Mutating a nanobody against ribosomal protein eL31

An arginine on a helix, with isoleucines nearby and a strand alongside, marks this site on the large ribosomal subunit protein eL31 from TACK group archaea. All structures here are models of the complex, and all binding outcomes are predictions drawn from them, not measurements.

Target: MAEERKIFLRLGRIVREKYPRRRRAAGEVRTIRRIVARIMKIDQEKVKIDPLLNEIIWSRGNNPPRRLRISVEYDEEEGLATVKPLFE

Starting nanobody: QVQLQESGGGLVQPGGSLRLSCAASGSLSDDHLMGWYRQTPGNQRELVATIYLDIMMMYADSLKGRFTISRENAENTVYLQMNSLKPEDTAIYYCKYDEDVGNPDSDDYWGQGTQVTVSS

Predicted structure:
Amino acid sequence: MAEERKIFLRLGRIVREKYPRRRRAAGEVRTIRRIVARIMKIDQEKVKIDPLLNEIIWSRGNNPPRRLRISVEYDEEEGLATVKPLFE
Amino acid sequence: QVQLQESGGGLVQPGGSLRLSCAASGSLSDDHLMGWYRQTPGNQRELVATIYLDIMMMYADSLKGRFTISRENAENTVYLQMNSLKPEDTAIYYCKYDEDVGNPDSDDYWGQGTQVTVSS
């Protein structure tokens, strides 16, 4: 059974403070994975980033979105969290 | 040790608004989660909203955008703005402080709760 959670992220400051310009898009994906893993209390390897979300983050090169709305679907049987963009 | 002081509850008419506050004090960690839960008699506490530092907010699906969690950085105070209140929102609202989000063995701290009553 999957459970969905809607999450609002303000990533601009933390990503730009931690990562140099050339690594910001990759850094944002890593930051999202870390945050979701910590909140769901699972290993980072159990967090799957949906390809569409990855595409959105990389769409402007290394100038990723400063704010994101995502949906996290947790599959209790698989122990996996899937992170998708939220278009509402 | 972490101490939580909630405020802002009370009686309000349907459609009204309230703003809850939770001030945290004591030995605060740099990497903590704060949030609001609510409880009606005979039921378990249910998630309302959580905020991680100033970068992540999460809400229960049932709220449909009516509630907003926010944080005042300088005072370690978290707010819950509740709009378009319904009788179903009547509950005791508890502030929660999760000392170490990445550690399942870390201590959780709870406030004493503040009553919110939505009635005509």

Numbering runs sequentially along each chain, without an antibody scheme. Mutations are always in the binder, and each variant is compared with its parent, the best design so far.

Problem 1. What does D54L do in CDR2? Solution. It is predicted to impair binding. Asp54 forms a salt bridge with target Arg13, which leucine cannot replace. The variant has no reliable placement, plausibly because that charge pair is gone.

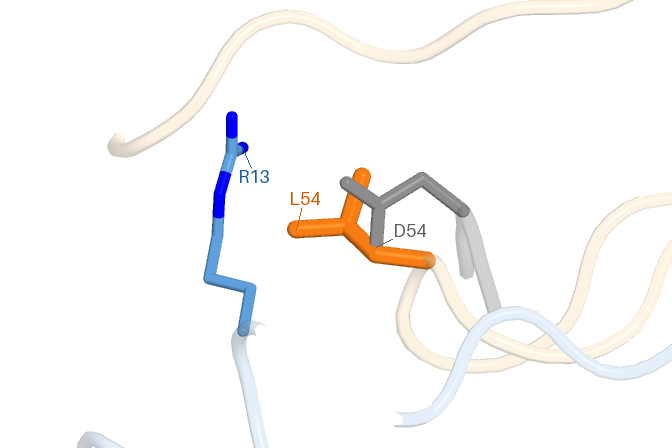
D54L near target Arg13, with the old side chain gray, the new one orange and target residues blue. Each close-up shows one of several predicted models, with close polar atoms joined by dashes; only those that persist from model to model count as bonds in the text.

Problem 2. How do Y52W and I55L in CDR2 fare with D98N in CDR3? Solution. A weaker binder is expected. In the parent, Tyr52 hydrogen-bonds to target Arg38, Ile55 rests against target Ile14 and Ile35, and Asp98 pairs with target Lys41. The variant gives up a hydroxyl, a side-chain shape and a charge together, and its uncertain placement singles out none of them.

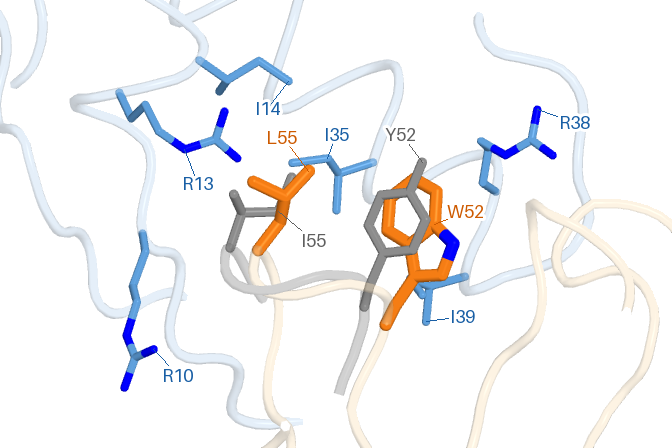
Y52W and I55L near target Ile14, Ile35 and Arg38.

Problem 3. What follows from M58F in CDR2? Solution. It is predicted to be harmful. Flexible Met58 lies against target Arg5, Ile7 and Ile39. A rigid ring may be too bulky there, though the model is too uncertain to show a clash.

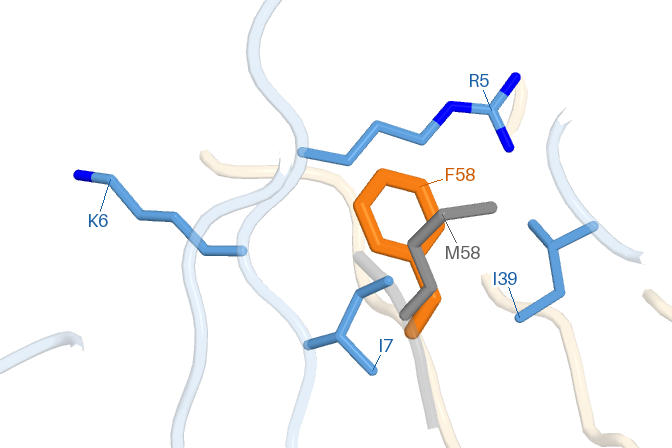
M58F near target Arg5, Ile7 and Ile39.

Problem 4. What if Y52W, D54N, M58R and D98R come together? Solution. The modelled interface deteriorates. The acids that pair with target Arg13 and Lys41 disappear, and new arginines face an already basic surface. Repulsion is plausible, but no dependable arrangement emerges to separate the causes.

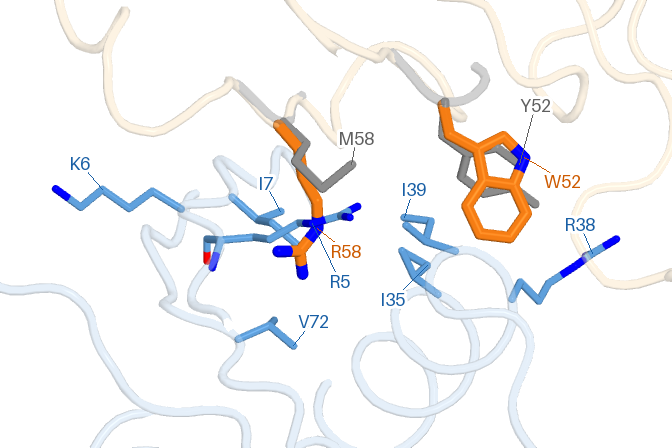
Y52W and M58R on the parent's pose, near target Ile7, Ile35 and Arg38.

Problem 5. How does M58Q fare? Solution. Binding is predicted to weaken. Glutamine is about as long as methionine, but would bring a polar amide toward target Ile7 and Ile39, probably a poor match. Its placement is unresolved, and the starting design remains the parent.

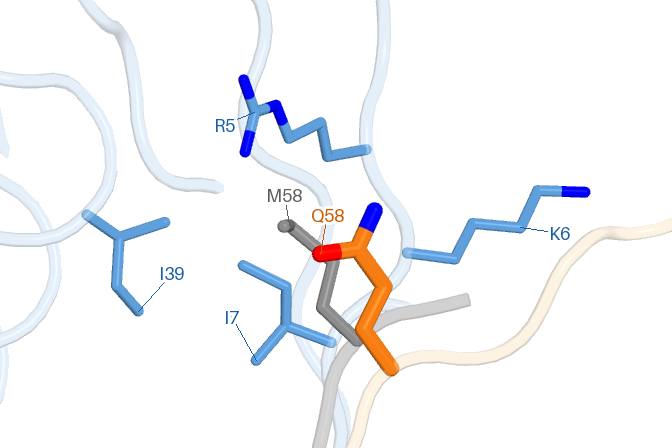
M58Q near target Arg5, Ile7 and Ile39.

Problem 6. What does M57E do in CDR2? Solution. It is predicted to improve binding greatly. Met57 lies against target Phe8 and Arg10. Glu57 keeps the backbone hydrogen bond to Phe8 and forms a salt bridge with Arg10, the likely source of the gain. Binder Asp61 also pairs with target Lys6, although binder Ile55 and Met56 lose contact with target Ile35. This variant becomes the parent.

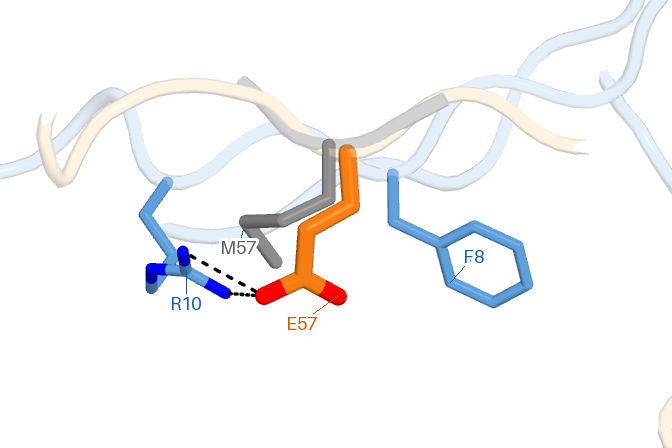
M57E beside target Phe8 and Arg10.

Problem 7. What is the effect of M56F in CDR2? Solution. It is predicted to be harmful. Phe56 keeps methionine's contacts with target Ile7, Leu9 and Ile39 and adds Ile35. However, the binder shifts, and its Glu57 loses the backbone bond to target Phe8. Fitting the ring seems to disturb the strand pairing in this parent.

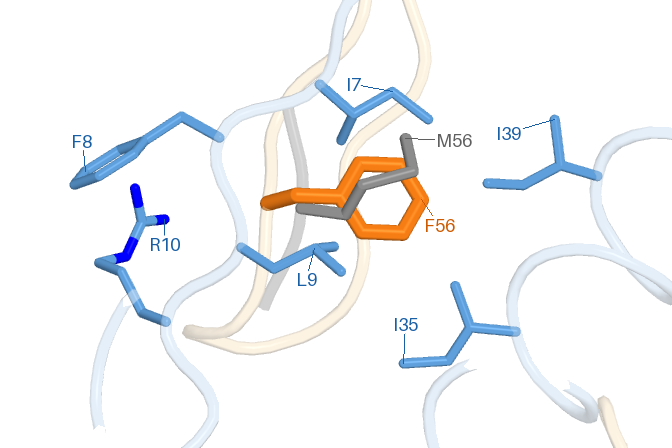
M56F among target Ile7, Leu9, Ile35 and Ile39.

Problem 8. What about M56F and M58V with E99D in CDR3? Solution. A much weaker binder is expected. Met56 and Met58 both touch target Ile7 and Ile39, while Glu99 has no lasting contact. A ring beside a branched valine may fit badly, but the variant cannot be placed reliably enough to tell.

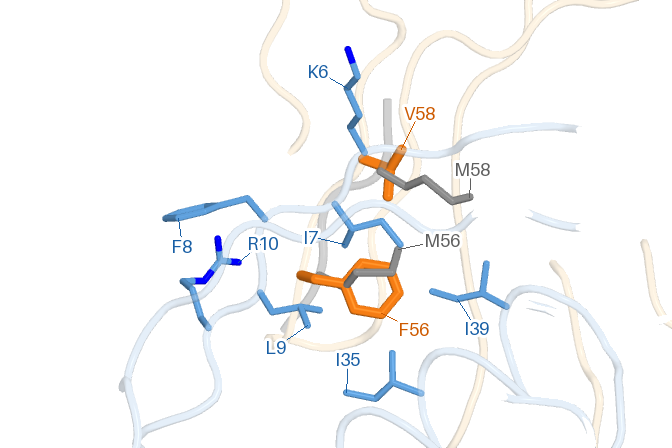
M56F and M58V near target Ile7, Leu9 and Ile39.

Problem 9. How do D98E, G102W and N103K change CDR3? Solution. The modelled interface improves. The longer Glu98 preserves the salt bridge to target Lys41. Trp102 grazes target Ile42 and Asp43, where glycine skimmed Arg38 and Lys41, and Lys103 makes no steady contact. Binder Ile55 and Met56 regain target Ile35, which may help, but no single mutation can be credited. All three carry forward.

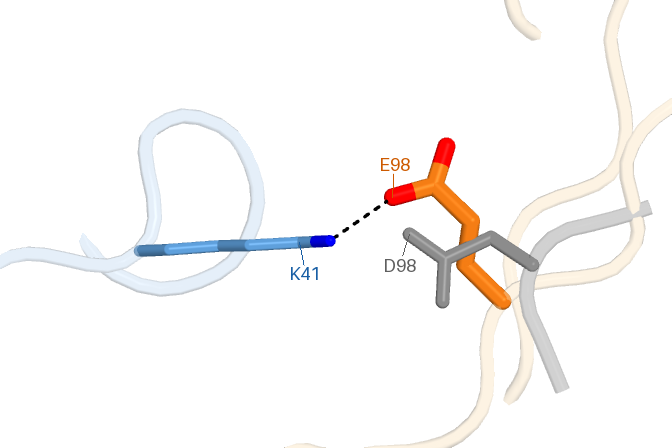
D98E beside target Lys41.

Problem 10. What happens with M56F, M58A, V101F and P104R? Solution. The variant is expected to be a stronger binder. Phe56 keeps methionine's hydrophobic partners, while Ala58 touches only target Ile7. Where Val101 met target Lys41, Phe101 lies against target Ile35, Arg38 and Ile39, with a backbone hydrogen bond to Arg38. Arg104, replacing an unengaged proline, pairs with target Asp43 despite nearby Arg38. Binder Trp102 now reaches target Arg34 and Ile35. Alanine may make room for Phe56, but that is not tested separately. All four mutations enter the parent.

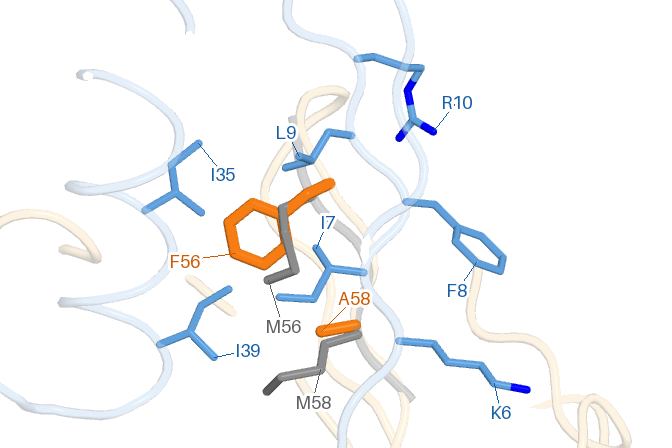
M56F and M58A near target Ile7, Leu9, Ile35 and Ile39.

Problem 11. What does Y59W do in CDR2? Solution. The modelled interface deteriorates sharply. Both rings touch target Phe8, but the backbone hydrogen bond moves from target Lys6 to Phe8. Binder Ala58 loses target Ile7, and binder Asp54 loses its backbone bond to target Arg10. The larger ring probably distorts the strand pairing.

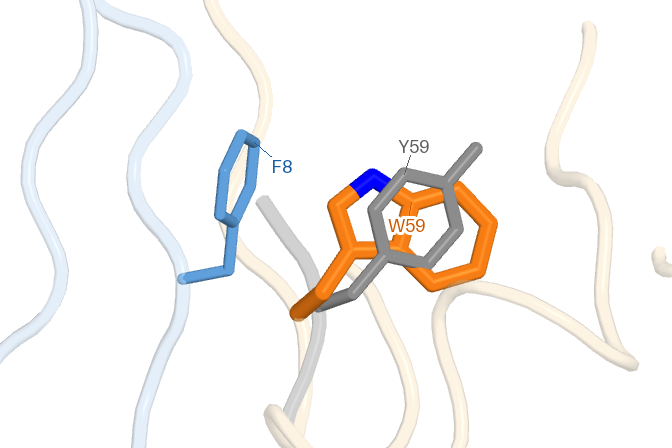
Y59W beside target Phe8, with the parent laid onto the new pose.

Problem 12. How do D54G, I55F, F56R and K103H fare? Solution. They are predicted to impair binding severely. Glycine cannot pair with target Arg13, phenylalanine adds bulk by target Ile14, and arginine would put charge among target Ile7, Leu9, Ile35 and Ile39. The replaced Lys103 only brushes target Arg38. With no trustworthy placement, these remain possible causes.

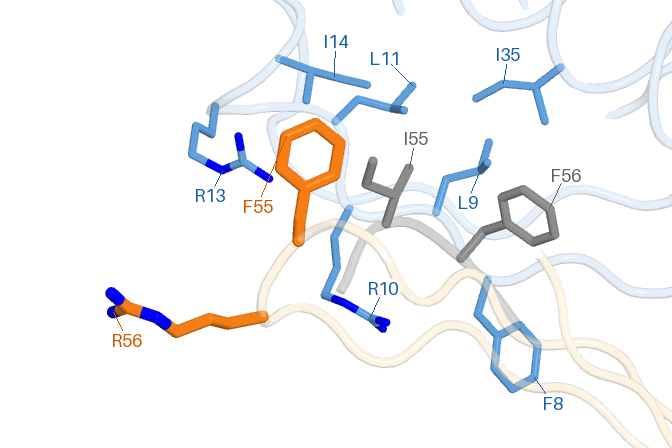
I55F and F56R on the parent's pose, near target Leu9, Ile14 and Ile35.

Problem 13. What does I55L do alone? Solution. It is predicted to be very harmful. Leu55 keeps the backbone bond to target Arg10 and the contact with Ile14, and even adds Ile35. The contacts do not explain this result. Isoleucine's branching near the backbone, which generally suits strands, may matter.

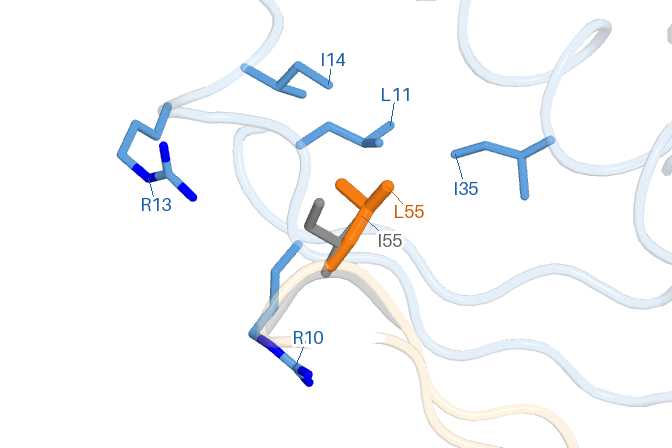
I55L near target Arg10, Ile14 and Ile35.

Problem 14. What follows from F101L in CDR3? Solution. A far weaker binder is expected. Leu101 still touches and hydrogen-bonds to target Arg38, but loses Ile35 and Ile39. The smaller side chain apparently cannot cover the helix's hydrophobic face as the ring does.

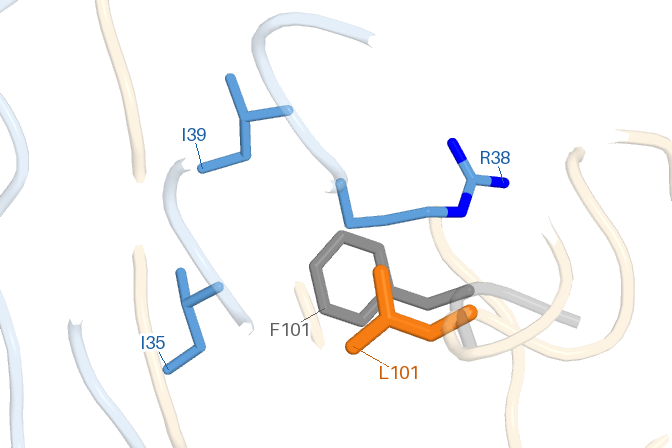
F101L near target Ile35, Arg38 and Ile39.

Problem 15. What if D54E, E57R, Y59W and W102Y are combined? Solution. Predicted binding falls steeply, and no credible arrangement emerges. Arg57 would face target Arg10 with like charge, and Y59W is already unfavorable in the models. Lengthening the acid by target Arg13 and shrinking the ring against target Arg34, Ile35 and Arg38 cannot be judged separately.

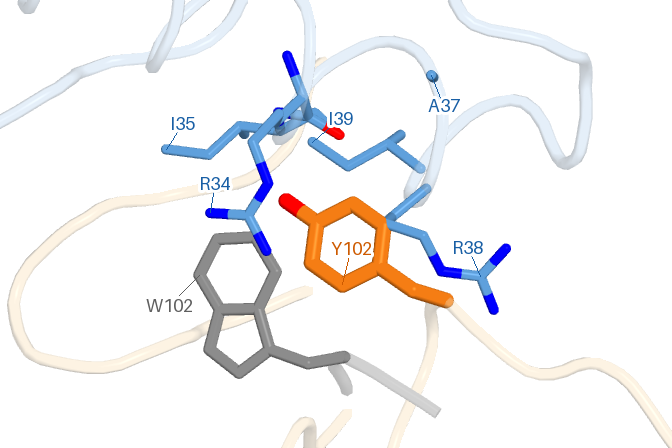
W102Y on the parent's pose, near target Arg34, Ile35 and Arg38.

Problem 16. How does F101Y fare? Solution. It is predicted to impair binding greatly. Tyr101 leaves target Ile35, Arg38 and Ile39 to lie against Lys41 and hydrogen-bond to its backbone. The binder shifts, and its Glu57 loses the backbone bond to target Phe8. The added hydroxyl probably does not suit the hydrophobic spot that phenylalanine occupies.

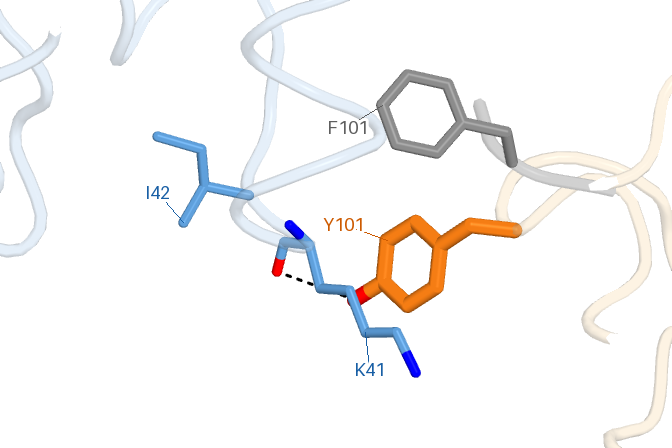
F101Y near target Lys41 and Ile42, with the parent laid onto the new pose.

Problem 17. What do Y59H, F101L, K103G and R104E do together? Solution. The modelled interface deteriorates badly. The variant alters the ring against target Phe8, repeats F101L, drops a slight contact with target Arg38 and replaces the partner of target Asp43 with a like charge. Its placement is uncertain, so their shares are unknown.

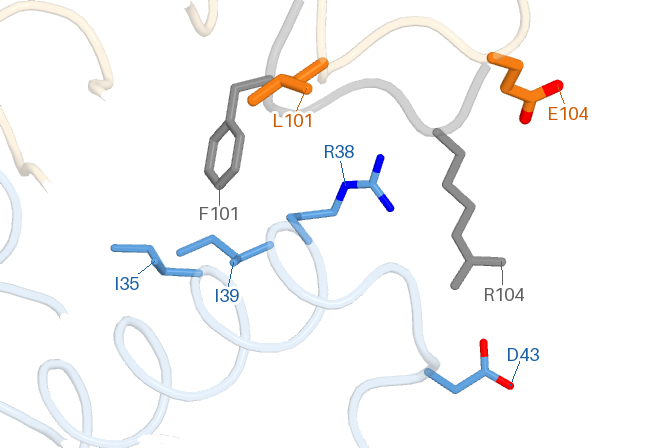
F101L and R104E on the parent's pose, near target Ile35, Arg38, Ile39 and Asp43.

The best design is variant 10, which carries M56F, M57E, M58A, D98E, V101F, G102W, N103K and P104R. Its interface is modelled with confidence, and it is predicted to bind far better than the start.

Final nanobody: QVQLQESGGGLVQPGGSLRLSCAASGSLSDDHLMGWYRQTPGNQRELVATIYLDIFEAYADSLKGRFTISRENAENTVYLQMNSLKPEDTAIYYCKYEEDFWKRDSDDYWGQGTQVTVSS

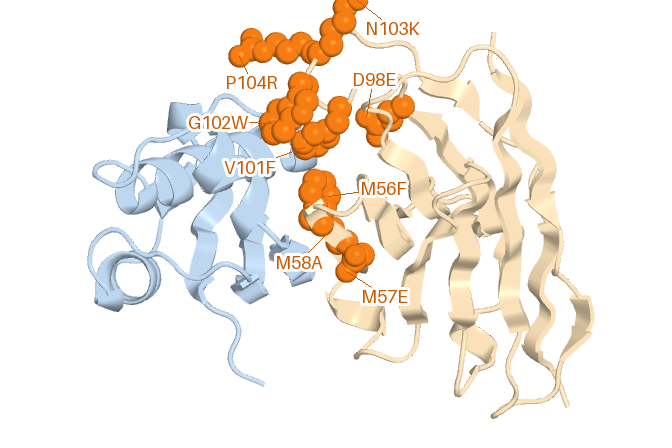
The final complex, with the target pale blue, the binder pale orange and side chains that differ from the start as orange spheres.

The predictions favor a binder whose CDR2 runs along the target's strand, with positions 55, 57 and 59 making backbone bonds to target Arg10, Phe8 and Lys6. They favor acids at binder positions 54, 57, 61 and 98, facing target Arg13, Arg10, Lys6 and Lys41. The evidence is clearest for Glu57.

The target's hydrophobic patch of Ile7, Leu9, Ile35 and Ile39 is best covered by binder Phe101 and Phe56, the latter supported only in a combination that includes small Ala58. Binder Ile55 suits target Ile14, and Tyr59 suits target Phe8. Binder Trp102 on the helix and Arg104 by target Asp43 belong to the best design, though neither is tested alone.

The models argue against leucine at binder positions 54, 55 or 101, phenylalanine or glutamine at 58, tryptophan at 59 and tyrosine at 101. They also suggest avoiding positive charge opposite the target's arginines on the strand, and added bulk that disturbs the backbone pairing.